A glutamate on a helix of the target, a putative acetyltransferase from Eubacteriales, lies in the middle of the site studied here, among other acidic side chains and a few hydrophobic ones. Facing it is a helical minibinder of 64 residues. All structures and binding effects below are predictions from modelled interfaces, and none is measured.

The target sequence, possibly one domain of the protein, is: MNYIEASIDDLEQIIEMRLEYIASDQGAIKTEYIKAMKEKLPGYFTENIGKSIFVFVAKDNERIVSIVMLNIITKPSNPHFINGRVGEVLNVYTKKEYRKQGIASKLISMLLEFSKEKNLDYVELESTDEGYELYKKMGFKDSKSDYVYMKYEL

The starting binder is: LRGEAEFEELAARASPKDRARLEALYRLYGDEDDAFELLARIKESGDFGLARRWFRAYVERARQ

That glutamate is the target's Glu12, and the binder meets it and its neighbors with helices 2 and 4. Each variant is compared with the parent, the best design so far.

## Asparagine at 24

Should alanine 24 to asparagine be considered a gain-of-binding variant? No, it is predicted to lose a great deal of binding. The binder's Ala24, on helix 2, nestles against the target's Glu12, Gln13 and Glu16. With asparagine, the complex cannot be modelled reliably, perhaps because that space has room for little more than a methyl group.

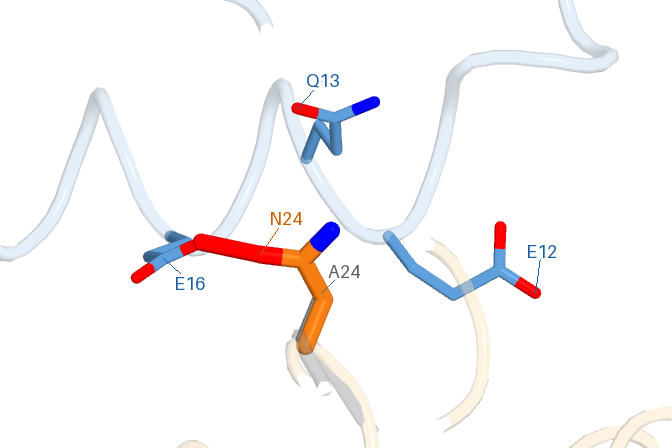
Alanine 24 to asparagine beside the target's Glu12, Gln13 and Glu16, with the old side chain gray, the new one orange and target residues blue. In every panel, a dashed line is a polar contact in that particular model; some don't hold up in repeat predictions, and the text doesn't count them.

## Lysine at 25

Consider leucine 25 to lysine. Does it raise, lower, or preserve binding to the target? It lowers predicted binding sharply. The binder's Leu25 rests against the target's Glu12, so a positive charge might seem attractive, yet no dependable binding arrangement emerges. Leucine's hydrophobic packing apparently matters more than a possible charge pair.

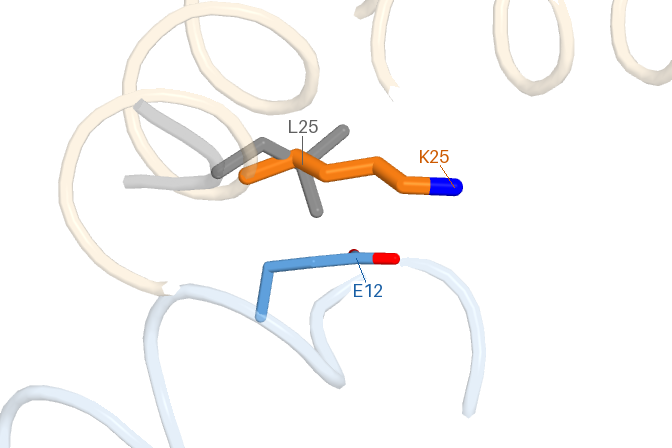
Leucine 25 to lysine, with the target's Glu12.

## Aspartate at 28

What's the likely effect of leucine 28 to aspartate? Likely a large loss in binding. The binder's Leu28 lies against the target's Ile15 and Glu16, and its backbone hydrogen-bonds to Lys38. The variant's placement is uncertain. Aspartate would plausibly cover Ile15 poorly while bringing negative charge close to Glu16.

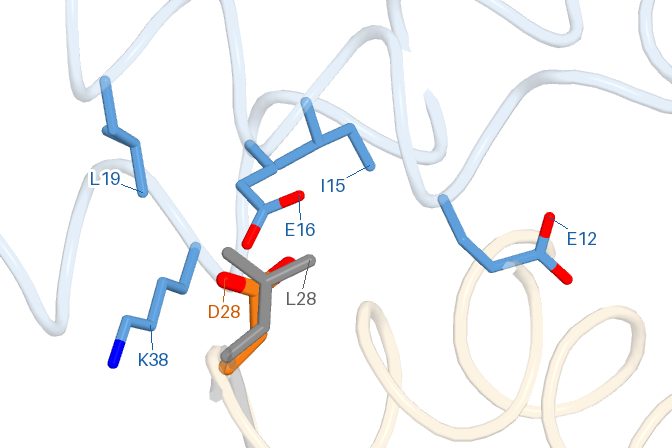
Leucine 28 to aspartate, laid onto the parent's pose near the target's Glu12, Ile15, Glu16, Leu19 and Lys38.

## Glutamate at 52

Does arginine 52 to glutamate count as a gain-of-binding variant? No, predicted binding is about neutral, and the parent stays. On helix 4, the binder's Arg52 forms a salt bridge with the target's Asp9, and glutamate replaces it with a pairing of like charges. The binder's Arg27 also nears the target's Lys95, and the binder's Arg63 leaves the target's Gly43. These changes look unfavorable but cost little, suggesting that this bridge is dispensable.

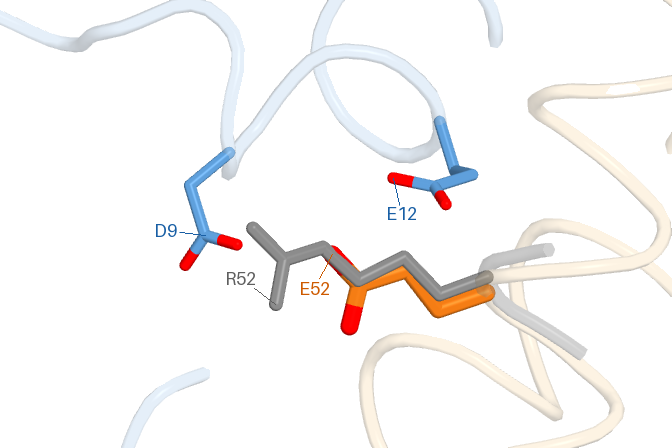
Arginine 52 to glutamate, with the target's Asp9 and Glu12.

## Arginine at 39

Consider leucine 39 to arginine. Does it raise, lower, or preserve binding? It lowers it, by prediction. The binder's Leu39, on helix 3, has no lasting contact with the target, yet the variant yields no trustworthy complex. Contacts do not explain this, although the leucine may help hold the binder's helices together.

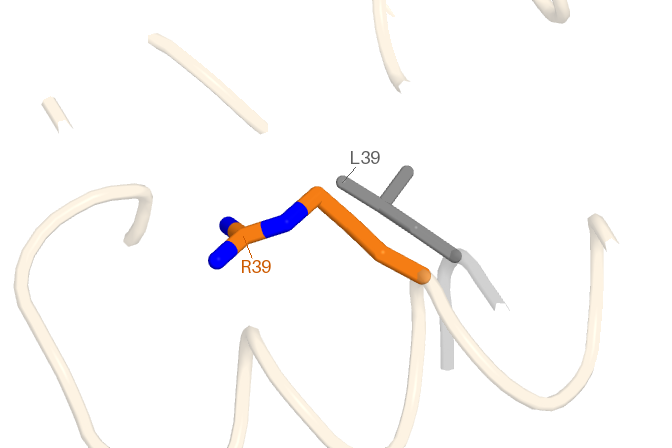
Leucine 39 to arginine, laid onto the parent's pose, with no target residue close enough to draw.

## Glutamate at 28

What's the likely effect of leucine 28 to glutamate? Likely a severe loss in binding. Glutamate reaches farther than aspartate, but the binder again has no well-defined position. Both results suggest that an acid cannot replace leucine's hydrophobic surface against the target's Ile15 and Glu16.

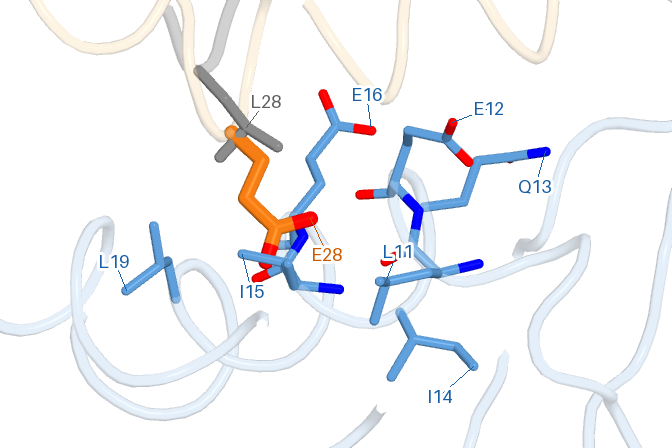
Leucine 28 to glutamate, laid onto the parent's pose near the target's Leu11, Glu12, Ile15, Glu16 and Leu19.

## Tyrosine at 21

Should arginine 21 to tyrosine be considered a gain-of-binding variant? No, the predicted loss is large. The binder's Arg21, on helix 2, forms salt bridges with the target's Asp9 and Glu12, lies along Glu12 and hydrogen-bonds to the Asp9 backbone. A neutral ring cannot reproduce that network, which may be why the variant finds no convincing fit.

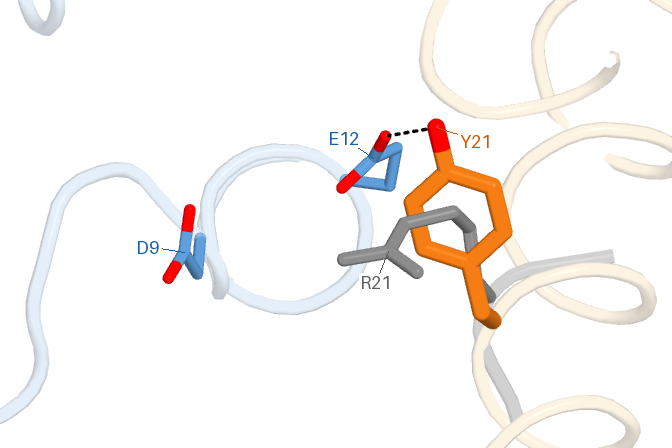
Arginine 21 to tyrosine, with the target's Asp9 and Glu12.

## Leucine at 29

Consider tyrosine 29 to leucine. Is binding raised, lowered, or preserved? It is predicted to fall. The binder's Tyr29 leans on the target's Lys38 and hydrogen-bonds to its backbone. With leucine, the modelled arrangement becomes doubtful. The missing ring or the missing hydroxyl could be responsible, and this substitution cannot separate them.

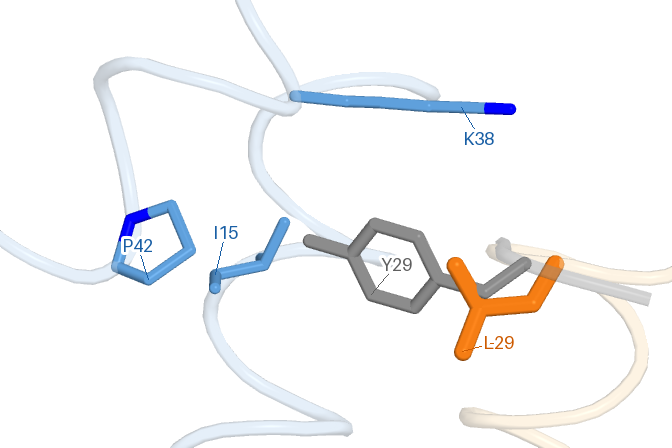
Tyrosine 29 to leucine, with the target's Ile15, Lys38 and Pro42.

## Histidine at 27

What's the likely effect of arginine 27 to histidine? Likely a gain in binding. The salt bridge from the binder's Arg27 to the target's Glu16 becomes a hydrogen bond, and the binder's Pro16 picks up contact with the target's Asn61. A shorter, less flexible side chain may let helix 2 sit better while still satisfying Glu16. This variant becomes the parent.

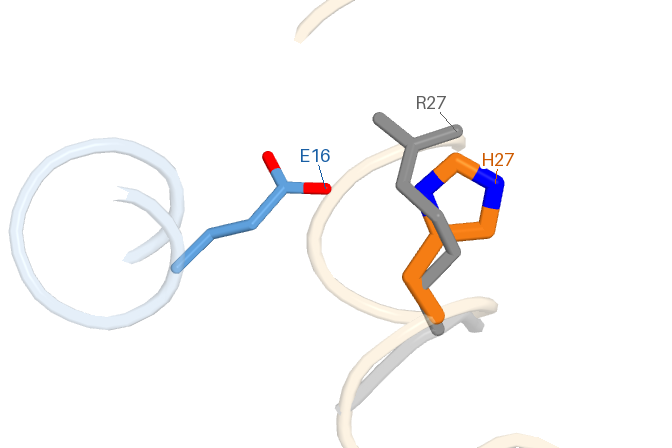
Arginine 27 to histidine, with the target's Glu16.

## Arginine at 58

Is tyrosine 58 to arginine a gain-of-binding variant? Yes, it is predicted to gain binding. The binder's Tyr58, on helix 4, only grazes the target's Lys38 and Glu39, and arginine just brushes Glu39. A positive charge may suit this acidic neighbor, but the contacts offer no firm explanation. The binder's Tyr29 even loses its hydrogen bond to the Lys38 backbone, so that bond seems optional. Arg58 joins His27 in the parent.

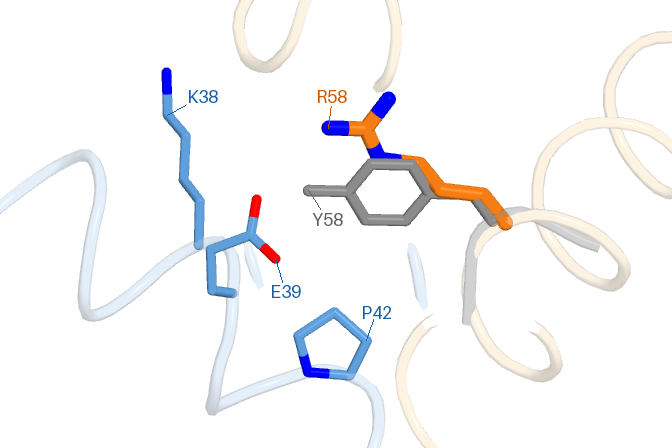
Tyrosine 58 to arginine, with the target's Lys38, Glu39 and Pro42.

## Glutamate at 53

Consider arginine 53 to glutamate. Does it raise, lower, or preserve binding? It lowers computed binding. Neither side chain at this helix 4 position keeps in touch with the target, and the binder's neighboring Arg52 is seen bridging to the target's Asp9. Contacts therefore do not account for the loss. Making the binder more negative near an acidic site is one possible cause.

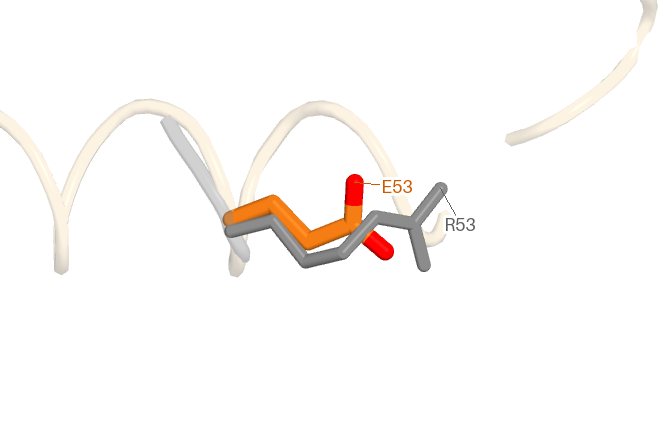
Arginine 53 to glutamate, with no target residue close enough to draw.

## Tyrosine at 55

What's the likely effect of phenylalanine 55 to tyrosine? Likely a large loss in binding. The binder's Phe55 sits against the target's Leu11, Glu12, Ile15 and Pro42, a mostly hydrophobic patch. Tyrosine keeps the others but gives up Ile15.

Elsewhere, the binder's Pro16 leaves the target's Asn61 and Glu62, and its Lys17 loses a salt bridge to Asp9. Contacts gained by the binder's Leu28, Tyr29 and Arg52, with the target's Glu12, Lys38 and Ile8 respectively, do not compensate. The added hydroxyl probably fits the patch poorly and shifts the binder.

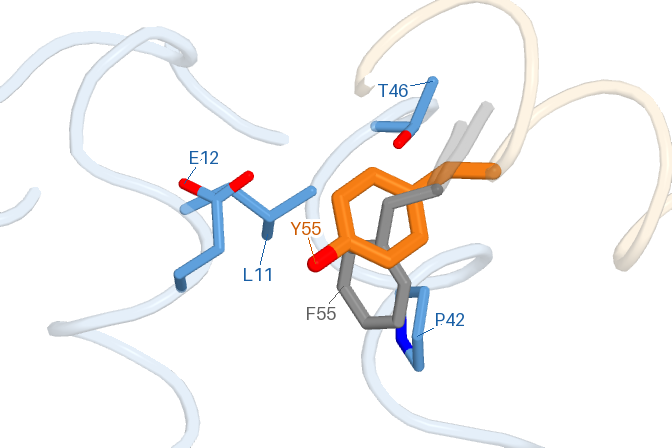
Phenylalanine 55 to tyrosine, with the old binder laid onto the new pose beside the target's Leu11, Glu12, Pro42 and Thr46.

## Tyrosine at 21 in the current parent

With His27 and Arg58 present, should arginine 21 to tyrosine be considered a gain-of-binding variant? No, predicted binding again drops steeply. No reliable complex emerges, so the substitutions carried forward do not appear to make up for arginine's hold on the target's Asp9 and Glu12.

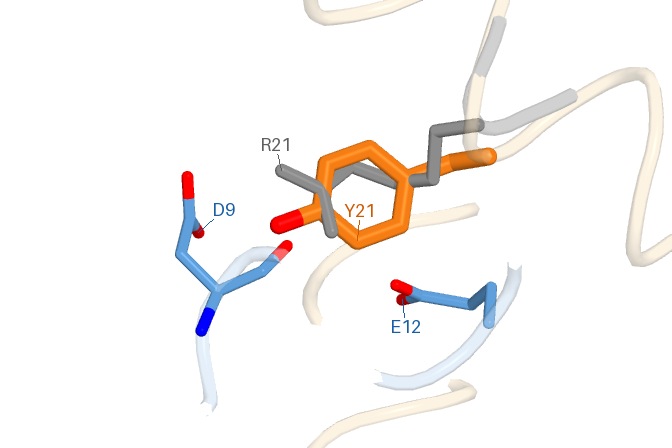
Arginine 21 to tyrosine, laid onto the parent's pose near the target's Asp9 and Glu12.

## Lysine at 25 in the current parent

Consider leucine 25 to lysine in this same parent. Does it raise, lower, or preserve binding? It lowers it greatly in the prediction. Leucine's contact with the target's Glu12 again gives way to an uncertain arrangement. A glutamate has a nonpolar stem as well as a charged tip, and leucine may be the better partner for that stem.

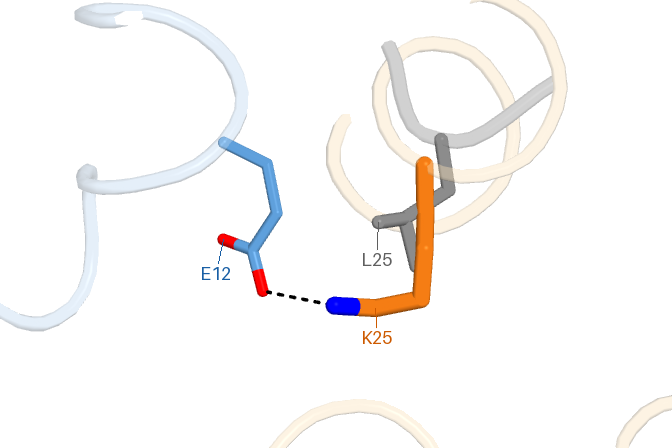
Leucine 25 to lysine, beside the target's Glu12.

## Lysine at 21

What's the likely effect of arginine 21 to lysine? Likely a large loss in binding. Lysine retains the salt bridges to the target's Asp9 and Glu12, the packing on Glu12 and the hydrogen bond to the Asp9 backbone. Farther away, the binder's Glu23 gains a bridge to the target's Arg63, while the binder's Pro16 and Phe55 lose the target's Asn61 and Ile15, respectively.

The local contacts do not explain so steep a fall. Arginine's flat, charged guanidinium group, which both lysine and tyrosine lack, may set the binder's position more precisely.

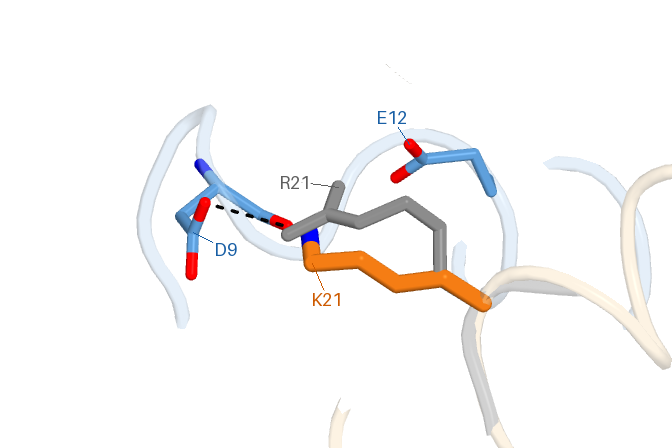
Arginine 21 to lysine, with the target's Asp9 and Glu12.

## Phenylalanine at 35

Should alanine 35 to phenylalanine be considered a gain-of-binding variant? Yes, a gain is predicted. Neither residue at this helix 3 position makes sustained contact with the target, but helix 2 engages more fully. The binder's Glu23 bridges to the target's Arg63, His27 settles against the target's Glu16, and Leu28 against the target's Lys38. The larger side chain may brace helix 2 from within the binder. Phe35 is carried into the parent.

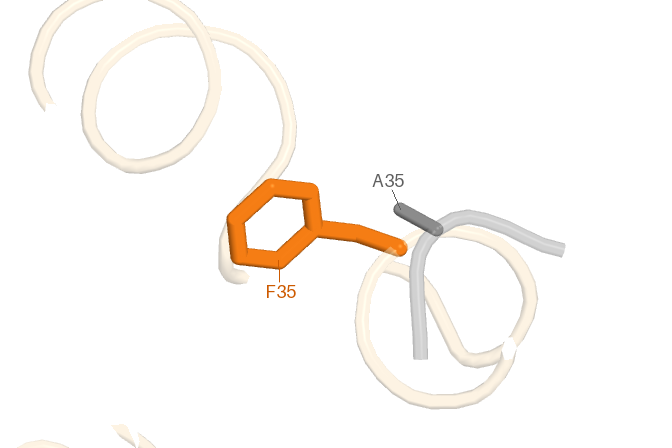
Alanine 35 to phenylalanine, with no target residue close enough to draw.

## Lysine at 24

Consider alanine 24 to lysine. Does it raise, lower, or preserve binding? It is expected to lower it drastically. The binder's Ala24 touches the target's Glu12, Gln13 and Glu16, seemingly an inviting place for a positive charge, but the variant cannot be placed with any certainty. Together with the asparagine result, this points to a limit on size.

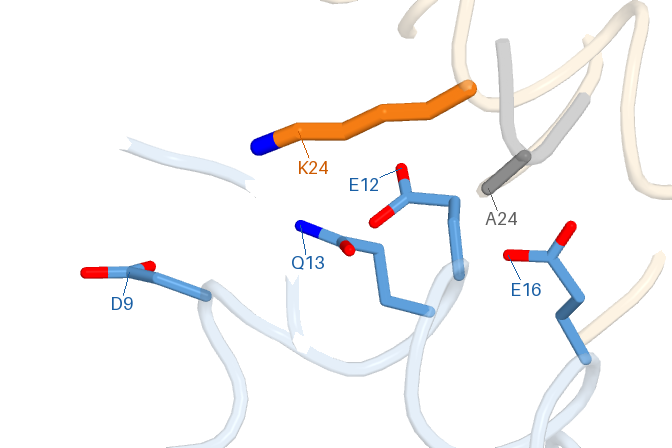
Alanine 24 to lysine, with the target's Asp9, Glu12, Gln13 and Glu16.

## Isoleucine at 55

What's the likely effect of phenylalanine 55 to isoleucine? Likely a loss in binding. Like tyrosine, isoleucine keeps the target's Leu11, Glu12 and Pro42 but misses Ile15. The binder's Pro16 leaves the target's Asn61 and Glu62, and its Arg52 releases Asp9. The binder's Tyr29 regains its bond to the target's Lys38 backbone, and Arg58 bridges to the target's Glu39, though the binder's Glu32 also approaches that acid. The patch seems to need phenylalanine's shape as well as its hydrophobicity.

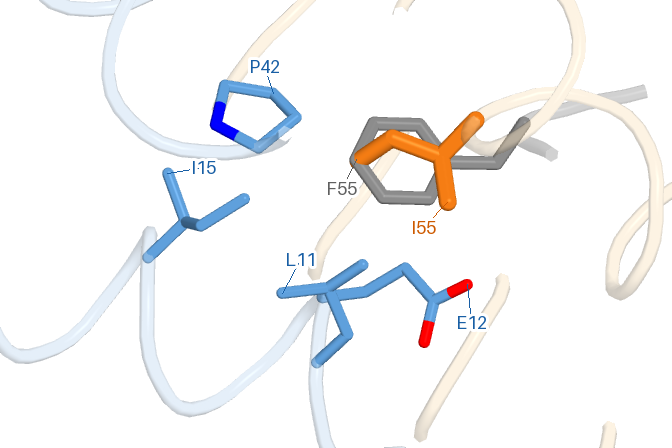
Phenylalanine 55 to isoleucine, with the target's Leu11, Glu12, Ile15 and Pro42.

## What this target asks of a binder

The best design overall combines arginine 27 to histidine, tyrosine 58 to arginine and alanine 35 to phenylalanine. Its interface is modelled with confidence, and it is predicted to bind far better than the starting design.

Its sequence is: LRGEAEFEELAARASPKDRARLEALYHLYGDEDDFFELLARIKESGDFGLARRWFRARVERARQ

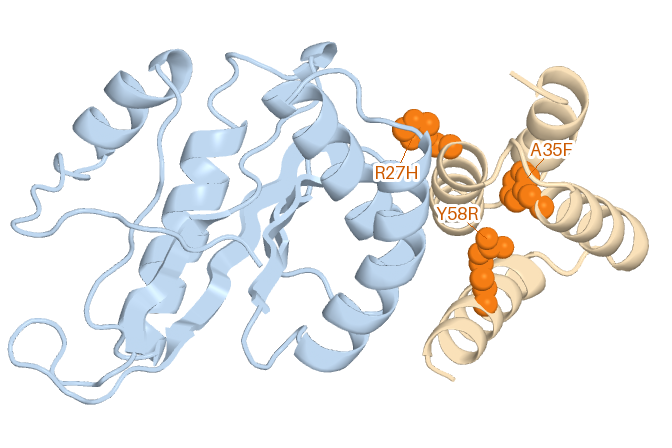
The final complex, with the target pale blue, the binder pale orange and side chains that differ from the start as orange spheres.

The predictions favor a binder that surrounds the target's Glu12 from helices 2 and 4. On helix 2, they favor arginine at 21 to link the target's Asp9 and Glu12, a small alanine at 24, hydrophobic leucines at 25 and 28, and histidine at 27 to hydrogen-bond with Glu16. On helix 4, they favor phenylalanine at 55, reaching the target's Leu11, Ile15 and Pro42. In the final model the binder's Arg56 also engages the target's Ile8, Leu11 and Glu12, although no variant tests it.

At the margins and away from the target, the predictions prefer the binder's Tyr29, Phe35, Leu39, Arg53 and Arg58 to the alternatives tried, while position 52 tolerates a charge reversal. They disfavor larger side chains at 24, lysine at 25, acids at 28, and even close substitutes at 21 and 55. Acidic as this site is, added positive charge is not predicted to help where it displaces a close-fitting side chain.